# Nanobody mutations against steroid Delta-isomerase

The target was steroid Delta-isomerase from *Pseudomonas putida*.

Target sequence: MNLPTAQEVQGLMARYIELVDVGDIEAIVQMYADDATVEDPFGQPPIHGREQIAAFYRQGLGGGKVRACLTGPVRASHNGCGAMPFRVEMVWNGQPCALDVIDVMRFDEHGRIQTMQAYWSEVNLSVREPQ

Starting nanobody, numbered sequentially rather than by an antibody scheme: QVQLQESGGGLVQPGGSLRLSCAASGFTVNTALVGWVRQAPGEGREWVSAISAGDGSTYYADSVKGRFTIARDNVKNTLYLLMDSLKSDDTAVYYCARLELLSAFYNNYKEYWGQGTQVTVSS

Computed backbone of the complex, before any changes:
């Protein structure tokens, strides 16, 4: 795949959220370029390369009880970038919580994620009633 | 350095009231998810109440709804639990707790806990 079109960026970023929702860590890592960076949250030092990225997702998703969904459409540019709003639902010691996040991604000439920046802070975290 | 220190526990008769305080340092209580967890003797920990930084959403366990109120005082950087209509079942050690997320994902977080304050409701 060359540099993805705006429509392809929308499809790739929606696919990423589906993979997060089911916790398919290996598939997520395969979406990244070998030398990709992740900043989560944005403003913290980035992690570099697939090895560190795999460890990051294993730590975050390895427990298995994460639900994630888009909360609005993926916004895609003509130059292989996109931004998407989504919600992560989680449980902290029995307390359901939700985090609202915007991910910003830049894709490379092979259609892989080159950079990922997750915009959130504790102001985006809320407590939820059990369902 | 994040620290949480509870106070205000004690012995109270059924139907009485107490106000628990949790003095916070190292962070601002209105910018964090904070709450109260209790543990009765021989039992597991039970969330009592929590309040989020964002929209100020709150949680109360069914066993305390209508009787307990969680509140923040940003000037004193303190979290409160106002307990009314206390019952013997409310006897427990009450802990103040904070969640700090390290990433957008479930298992990447830090927890901070106070040392606890004893509440005893004699009946």
């Amino acid at each position: 795949m060359n540099l993805p079109t705006a429509q392809e960026v929308q499809g790739l970023m929606a696919r990423y959220i589906e993979l997060v929702d089911v916790g398919d860590i290996e598939a997520i890592v395969q979406m990244y370029a070998d030398d990709a960076t992740v900043e989560d949250p944005f403003g913290q030092p980035p992690i570099h390369g697939r090895e560190q990225i795999a460890a990051f997702y294993r730590q975050g998703l390895g427990g298995g009880k994460v639900r994630a969904c888009l909360t609005g459409p993926v916004r895609a540019s003509h130059n292989g970038c996109g931004a998407m709003p989504f919600r992560v639902e989680m449980v902290w010691n029995g307390q359901p919580c939700a985090l609202d996040v915007i991910d910003v991604m830049r894709f490379d000439e092979h259609g892989r994620i080159q950079t990922m920046q997750a915009y959130w802070s504790e102001v985006n975290l809320s407590v939820r009633e059990p369902q | 350095q994040v620290q949480l220190q509870e106070s205000g526990g004690g012995l109270v008769q059924p139907g009485g009231s107490l106000r628990l305080s949790c003095a916070a340092s190292g962070f601002t209580v209105n910018t964090a998810l904070v709450g109260w967890v209790r543990q009765a003797p021989g039992e597991g920990r039970e969330w009592v109440s929590a309040i989020s930084a964002g929209d100020g959403s709150t949680y109360y366990a069914d066993s305390v709804k209508g009787r307990f109120t969680i509140a923040r005082d940003n000037v004193k950087n303190t979290l409160y639990l106002l307990m009314d209509s206390l019952k013997s079942d409310d006897t427990a050690v009450y802990y103040c707790a904070r969640l700090e997320l390290l990433s957008a994902f479930y298992n990447n977080y830090k927890e901070y806990w106070g040392q606890g304050t004893q509440v005893t409701v004699s009946s």

All structures and binding outcomes here were computed, and none came from an experiment.

## CDR contacts along the target's strands

The predicted affinity of the p.Leu33Phe and p.Tyr106Leu design came out about even with that of the parent sequence, at this point the starting nanobody. In CDR1, Phe33 kept leucine's contacts with target Trp92, Leu125 and Val127 but lost Cys97. In CDR3, Leu106 stayed against target Met90 and traded Val66 for Cys97 and Leu99. The hydrophobic gains and losses may have cancelled, and neither mutation was kept.

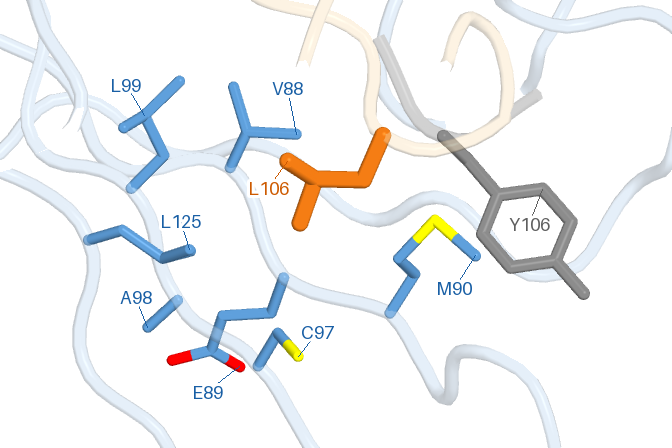
Binder p.Tyr106Leu is shown with the old side chain in gray, the new one in orange, and target residues including Met90, Cys97 and Leu99 in blue. Here and below, any dashes link polar atoms that lie close in one sampled model; the text counts only contacts that most of the models share.

In a word, the predicted effect of p.Gly54Phe was neutral. Gly54 in CDR2 had only grazed target Glu122, Val123 and Leu125, and the added ring found no stable partner, so it probably buried little surface. The parent sequence stayed as it was.

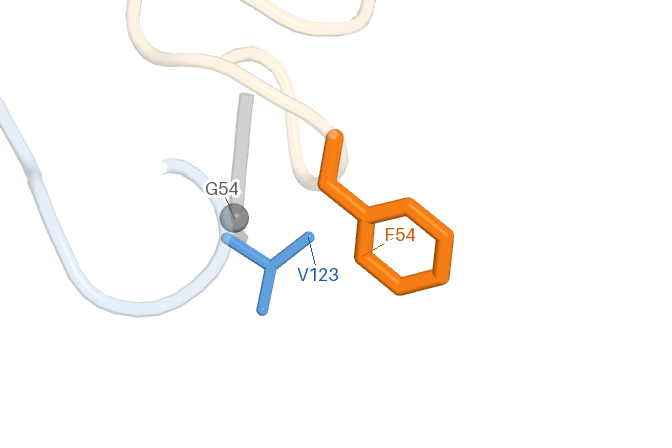
Binder p.Gly54Phe is shown with target Val123.

## CDR3 around target Trp120 and Gly60

Against the parent sequence, the design with p.Leu101Val, p.Leu102Tyr and p.Asn107Arg was predicted to bind more weakly. Binder Leu101 had rested against target Met90, Leu99, Trp120 and Leu125, whereas the shorter valine reached only Trp120. Binder position 102 remained peripheral, and Arg107 extended from target Gly60 to Gly63 and Gly64, hydrogen-bonding to the Gly62 backbone. Lost hydrophobic packing may have outweighed these additions, though no mutation was tested alone. All were dropped.

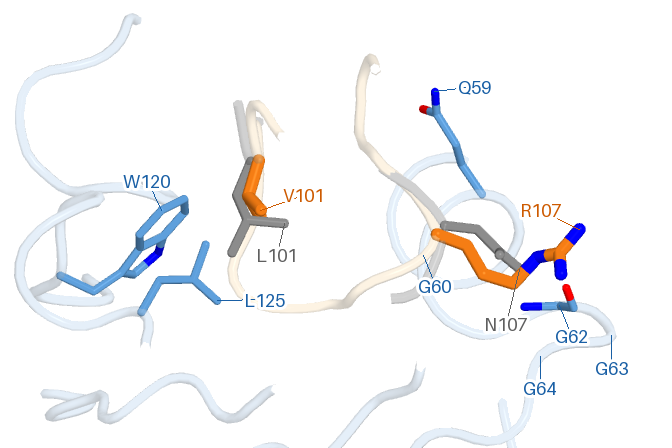
Binder p.Asn107Arg and p.Leu101Val are shown with target Gly60, Gly62, Trp120 and Leu125.

The p.Leu33Tyr and p.Ala104Met form was predicted to grip the target far less tightly than the parent sequence, and was discarded. Binder Leu33 had occupied the patch around target Trp92, while Ala104 had touched target Trp120 and bonded through its backbone to Asp40. The mutant could not be placed reliably on the target, so there were no new contacts to explain the loss.

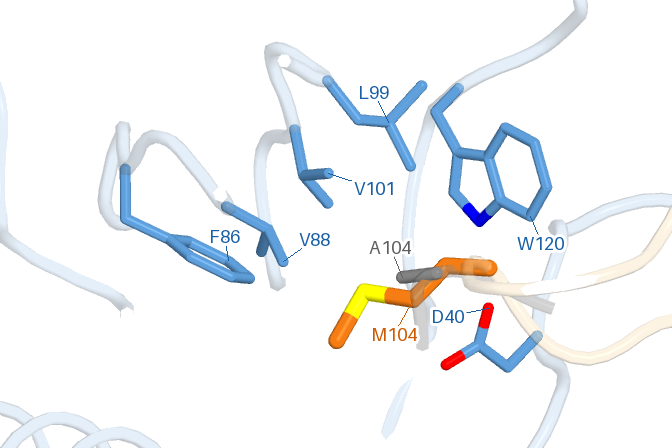
Binder p.Ala104Met is shown with target Asp40, Phe86, Val101 and Trp120.

Evaluated next was p.Asn107Gly, which gave a tighter predicted binder than the parent sequence. Binder Asn107 had simply leaned on target Gly60, but Gly107 formed a backbone-to-backbone hydrogen bond with it. Binder Tyr106 also gained a bond to the backbone of target Val91. Glycine allows unusual backbone angles and close approach, which probably helped CDR3 settle against the helix. This design became the parent sequence.

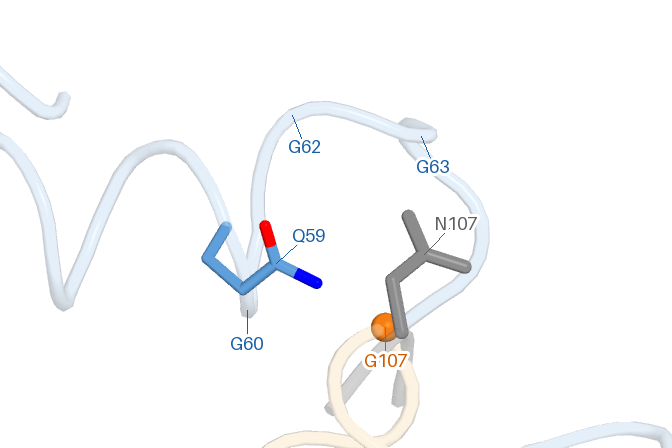
Binder p.Asn107Gly is shown with target Gln59, Gly60, Gly62 and Gly63.

## CDR2 and the strand at target Ser126

The computed affinity of p.Ser52Ala probably fell behind that of the parent sequence. Binder Ala52 still touched target Ser126, but without a hydroxyl it lost serine's hydrogen bond to the Val127 backbone. Binder Ser57 picked up a bond to that backbone, apparently without fully compensating, and serine was retained.

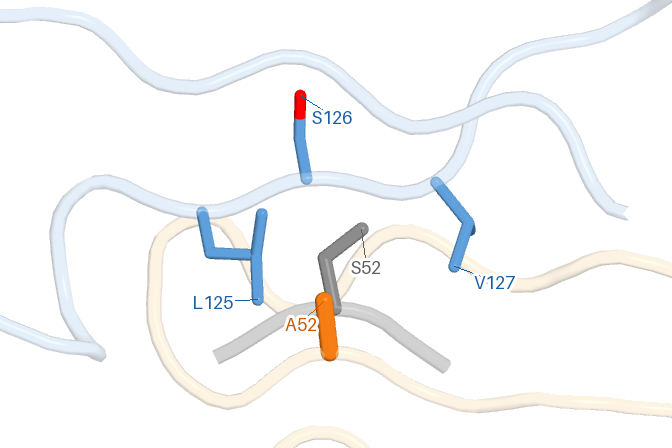
Binder p.Ser52Ala is shown with target Leu125, Ser126 and Val127.

The prediction for p.Ser52Ala together with p.Ser103Gly was, in a word, worse. Binder Ala52 again lacked the bond to target Val127 and now only skimmed the strand. In CDR3, Gly103 gave up serine's packing against target Phe56. The salt bridge from binder Arg98 to target Glu122 also disappeared. Any of these losses could have contributed, and the pair was not kept.

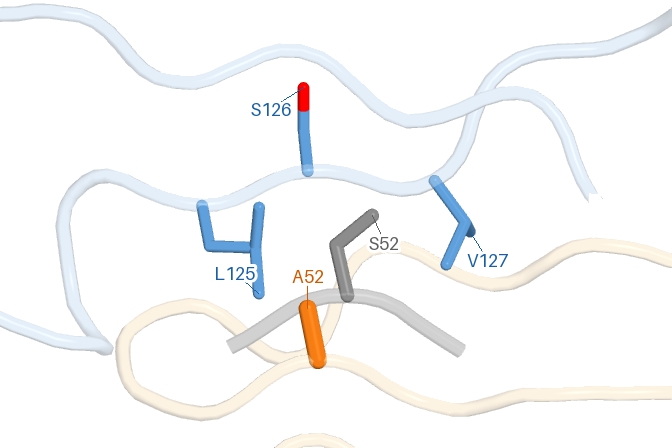
The p.Ser52Ala mutation of this design is shown beside target Leu125, Ser126 and Val127.

Compared with the parent sequence, the combination of p.Ser52Ala, p.Leu101Met and p.Ser103Gly was expected to bind more weakly. Binder Met101 kept target Trp120, exchanged Leu99 and Leu125 for Met90, and made a backbone hydrogen bond to Glu122. That apparently did not offset the lost bond from binder position 52 to target Val127 or the looser contact of position 103 with target Phe56. The parent sequence was unchanged.

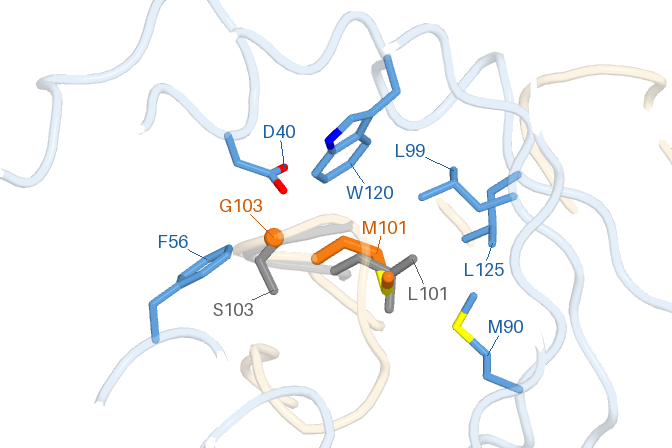
Binder p.Leu101Met and p.Ser103Gly are shown with target Phe56, Met90, Leu99 and Trp120.

## The Asp40 pocket and Trp92 surface of the target

The p.Ala104His form held the target less tightly than the parent sequence in the prediction. Binder His104 preserved alanine's backbone bond to target Asp40 and its contact with Trp120, added a side-chain bond to Asp40, and reached Phe86, Val101 and Ala118. These richer contacts did not explain the decline; crowding or the cost of burying a polar ring might have. Alanine stayed.

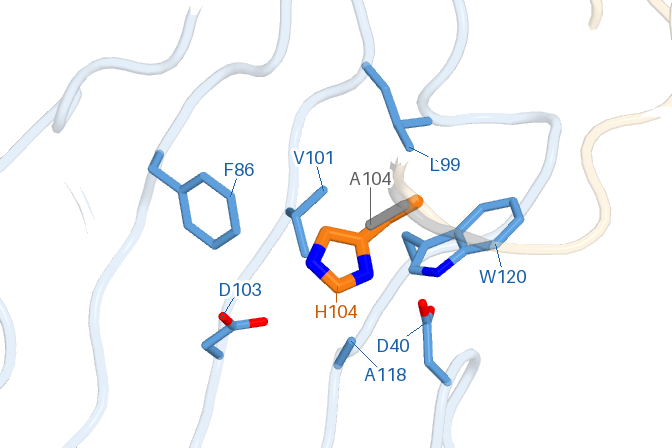
Binder p.Ala104His is shown with target Asp40, Phe86, Val101, Ala118 and Trp120.

When p.Arg98His was evaluated, the modelled binder was about as tight as the parent sequence. At the base of CDR3, His98 lost arginine's salt bridge to target Glu122 and only brushed Trp92. Either that bridge was worth little, or gains elsewhere balanced it, including one between binder Lys65 and target Glu129. The mutation was not carried forward.

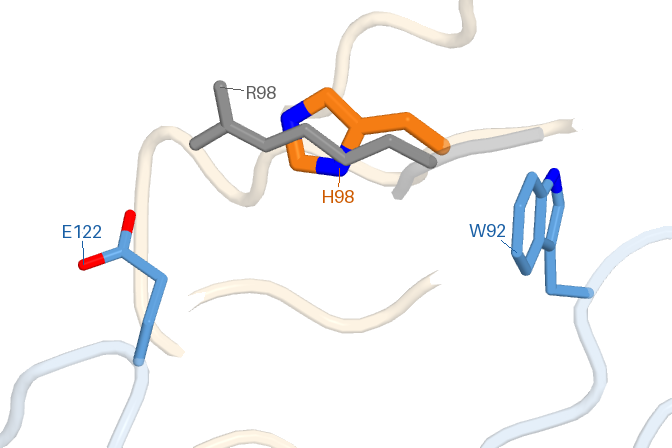
Binder p.Arg98His is shown with target Trp92 and Glu122.

Predicted affinity for p.Leu33Tyr, p.Thr58Met and p.Arg98Phe together came out far behind that of the parent sequence. Binder Tyr33 kept leucine's partners and added target Gln95, position 58 in CDR2 remained marginal, and Phe98 lost the salt bridge to target Glu122. Losing that bridge had been tolerated with histidine, whereas Tyr33 had appeared in another large decline. Its hydroxyl may have suited the hydrophobic patch poorly, but it was never isolated. The design was set aside.

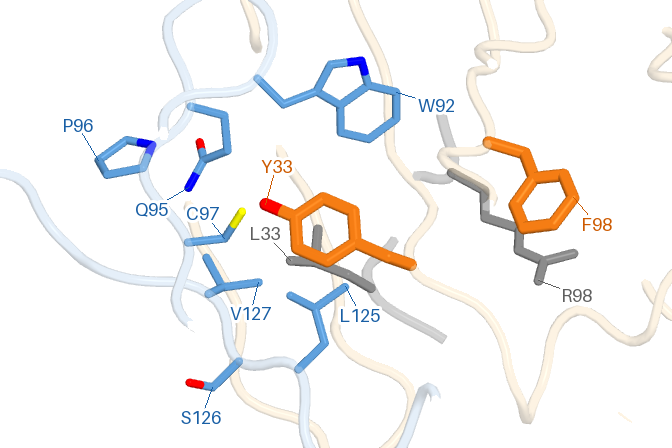
Binder p.Leu33Tyr and p.Arg98Phe are shown with target Trp92, Gln95, Cys97, Leu125 and Val127.

In short, p.Ala104Val was predicted to be far worse than the parent sequence, and it was rejected. Binder Val104 retained alanine's interactions and also pressed against target Phe86, Leu99 and Val101. Further along CDR3, however, Tyr106 and Gly107 lost their bonds to the backbones of target Val91 and Gly60. The branched side chain may have displaced the loop, consistent with the declines in designs carrying histidine or methionine here.

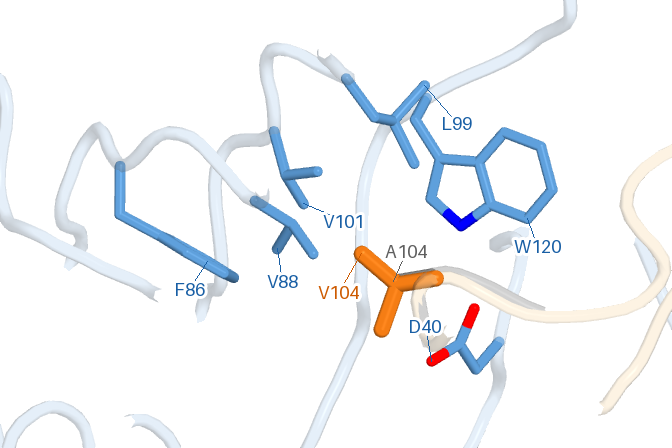
Binder p.Ala104Val is shown with target Asp40, Phe86, Leu99, Val101 and Trp120.

## CDR1 near target Trp92 and Glu122

Set against the parent sequence, the design with p.Leu33Phe, p.Leu101Met and p.Ser103Gly was predicted to bind more tightly. Binder Phe33 kept target Trp92, Leu125 and Val127 and swapped Cys97 for Ser126. Binder Met101 again traded target Leu99 and Leu125 for Met90, and Gly103 eased away from target Phe56. These CDR3 mutations had fared worse alongside Ala52, so the aromatic ring, the retained Ser52 or both may have mattered, although Ser52 lost its strand contacts here. All three mutations entered the parent sequence.

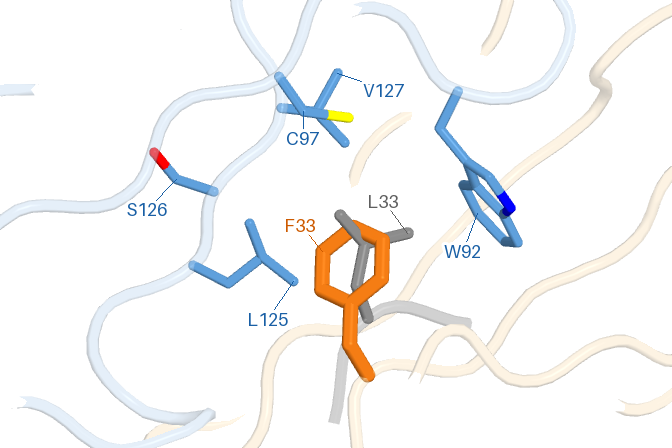
Binder p.Leu33Phe is shown with target Trp92, Cys97, Leu125, Ser126 and Val127.

The p.Ala32Asn form had a far weaker predicted grip than the parent sequence. Both alanine and asparagine at this CDR1 position made only glancing contact with target Glu122, so direct contacts did not account for the drop. Contacts shifted at binder Phe33, Val37 and Trp47, hinting that the larger, polar residue disturbed how the nanobody sat. Alanine was kept.

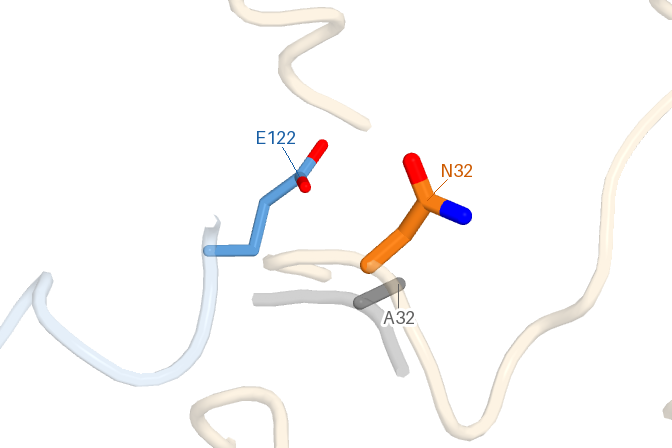
Binder p.Ala32Asn is shown with target Glu122.

Evaluating p.Phe33Leu with p.Asn108Asp gave a looser predicted binder than the parent sequence. Binder Leu33 touched everything phenylalanine had, plus target Cys97, and Asp108 in CDR3 lay against target Gln59 as asparagine had. With partners so similar, the cause was unclear: the missing ring and the new negative charge were both candidates. Neither mutation was adopted.

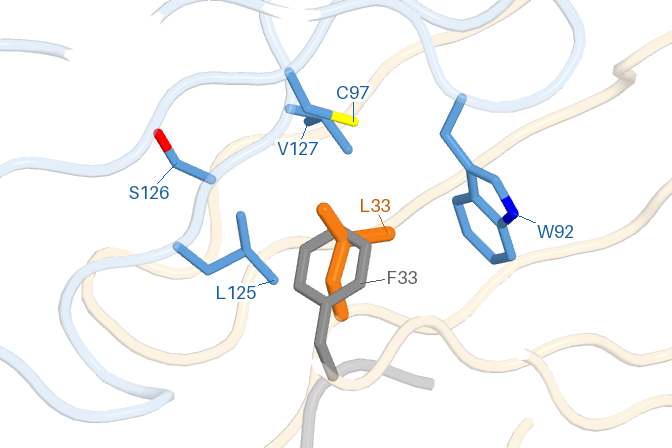
Binder p.Phe33Leu is shown with target Trp92, Cys97, Leu125, Ser126 and Val127.

## The target's helical wall and the CDR2 edge

The predicted affinity of the p.Tyr59Leu and p.Phe105Tyr design came out slightly ahead of that of the parent sequence. In CDR3, Tyr105 preserved phenylalanine's packing against target Val20, Phe56, Tyr57, Gly60, Leu61 and Val88 while adding a hydrogen bond to Tyr16. In CDR2, Leu59 kept target Val127 and added Pro96 and Glu129. A hydroxyl is easier to bury when it has a partner, but either mutation could have supplied the small gain. Both were kept.

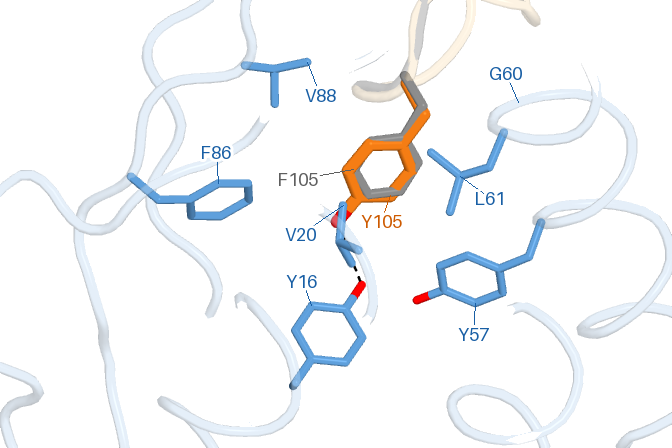
Binder p.Phe105Tyr is shown with target Tyr16, Val20, Tyr57, Leu61 and Val88.

## The whole interface

That last design was the best overall and was predicted to bind far better than the starting nanobody. It carried p.Leu33Phe, p.Tyr59Leu, p.Leu101Met, p.Ser103Gly, p.Phe105Tyr and p.Asn107Gly.

Final sequence: QVQLQESGGGLVQPGGSLRLSCAASGFTVNTAFVGWVRQAPGEGREWVSAISAGDGSTLYADSVKGRFTIARDNVKNTLYLLMDSLKSDDTAVYYCARLEMLGAYYGNYKEYWGQGTQVTVSS

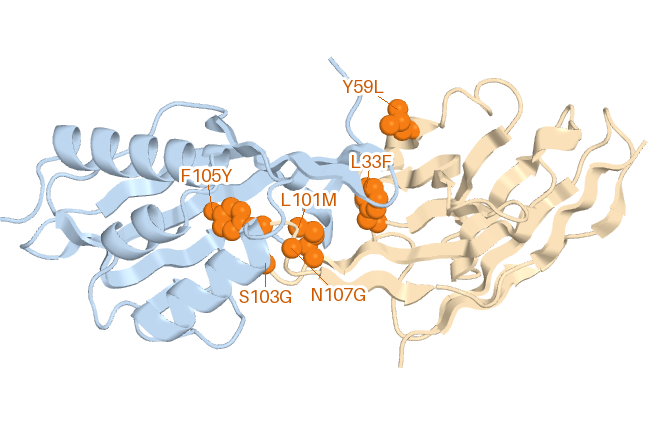
The final complex is shown with the target in pale blue, the binder in pale orange, and side chains that differ from the start as orange spheres.

The predictions favored a CDR3 that combined large, mostly hydrophobic side chains with very small ones. Binder position 105 suited an aromatic ring against the target's helices, with tyrosine able to reach target Tyr16. Position 101 suited leucine or methionine against target Trp120. Alanine at 104 and glycine at 107 accompanied backbone bonds to target Asp40 and Gly60, and Gly107 was the only mutation that improved predicted binding on its own.

Around target Trp92, the favored design placed binder Phe33, Ala97, Leu99, Tyr106 and Glu111, while Ser52 offered a hydroxyl to the backbone of target Val127. The predictions argued against enlarging binder Ala104, putting asparagine at 32 and, probably, removing the Ser52 hydroxyl. Tyrosine at 33, valine at 101 and aspartate at 108 were suspect only from combined mutations. Extra contacts alone were a poor guide to predicted binding, especially beside target Asp40, where the smallest side chain tried fared best.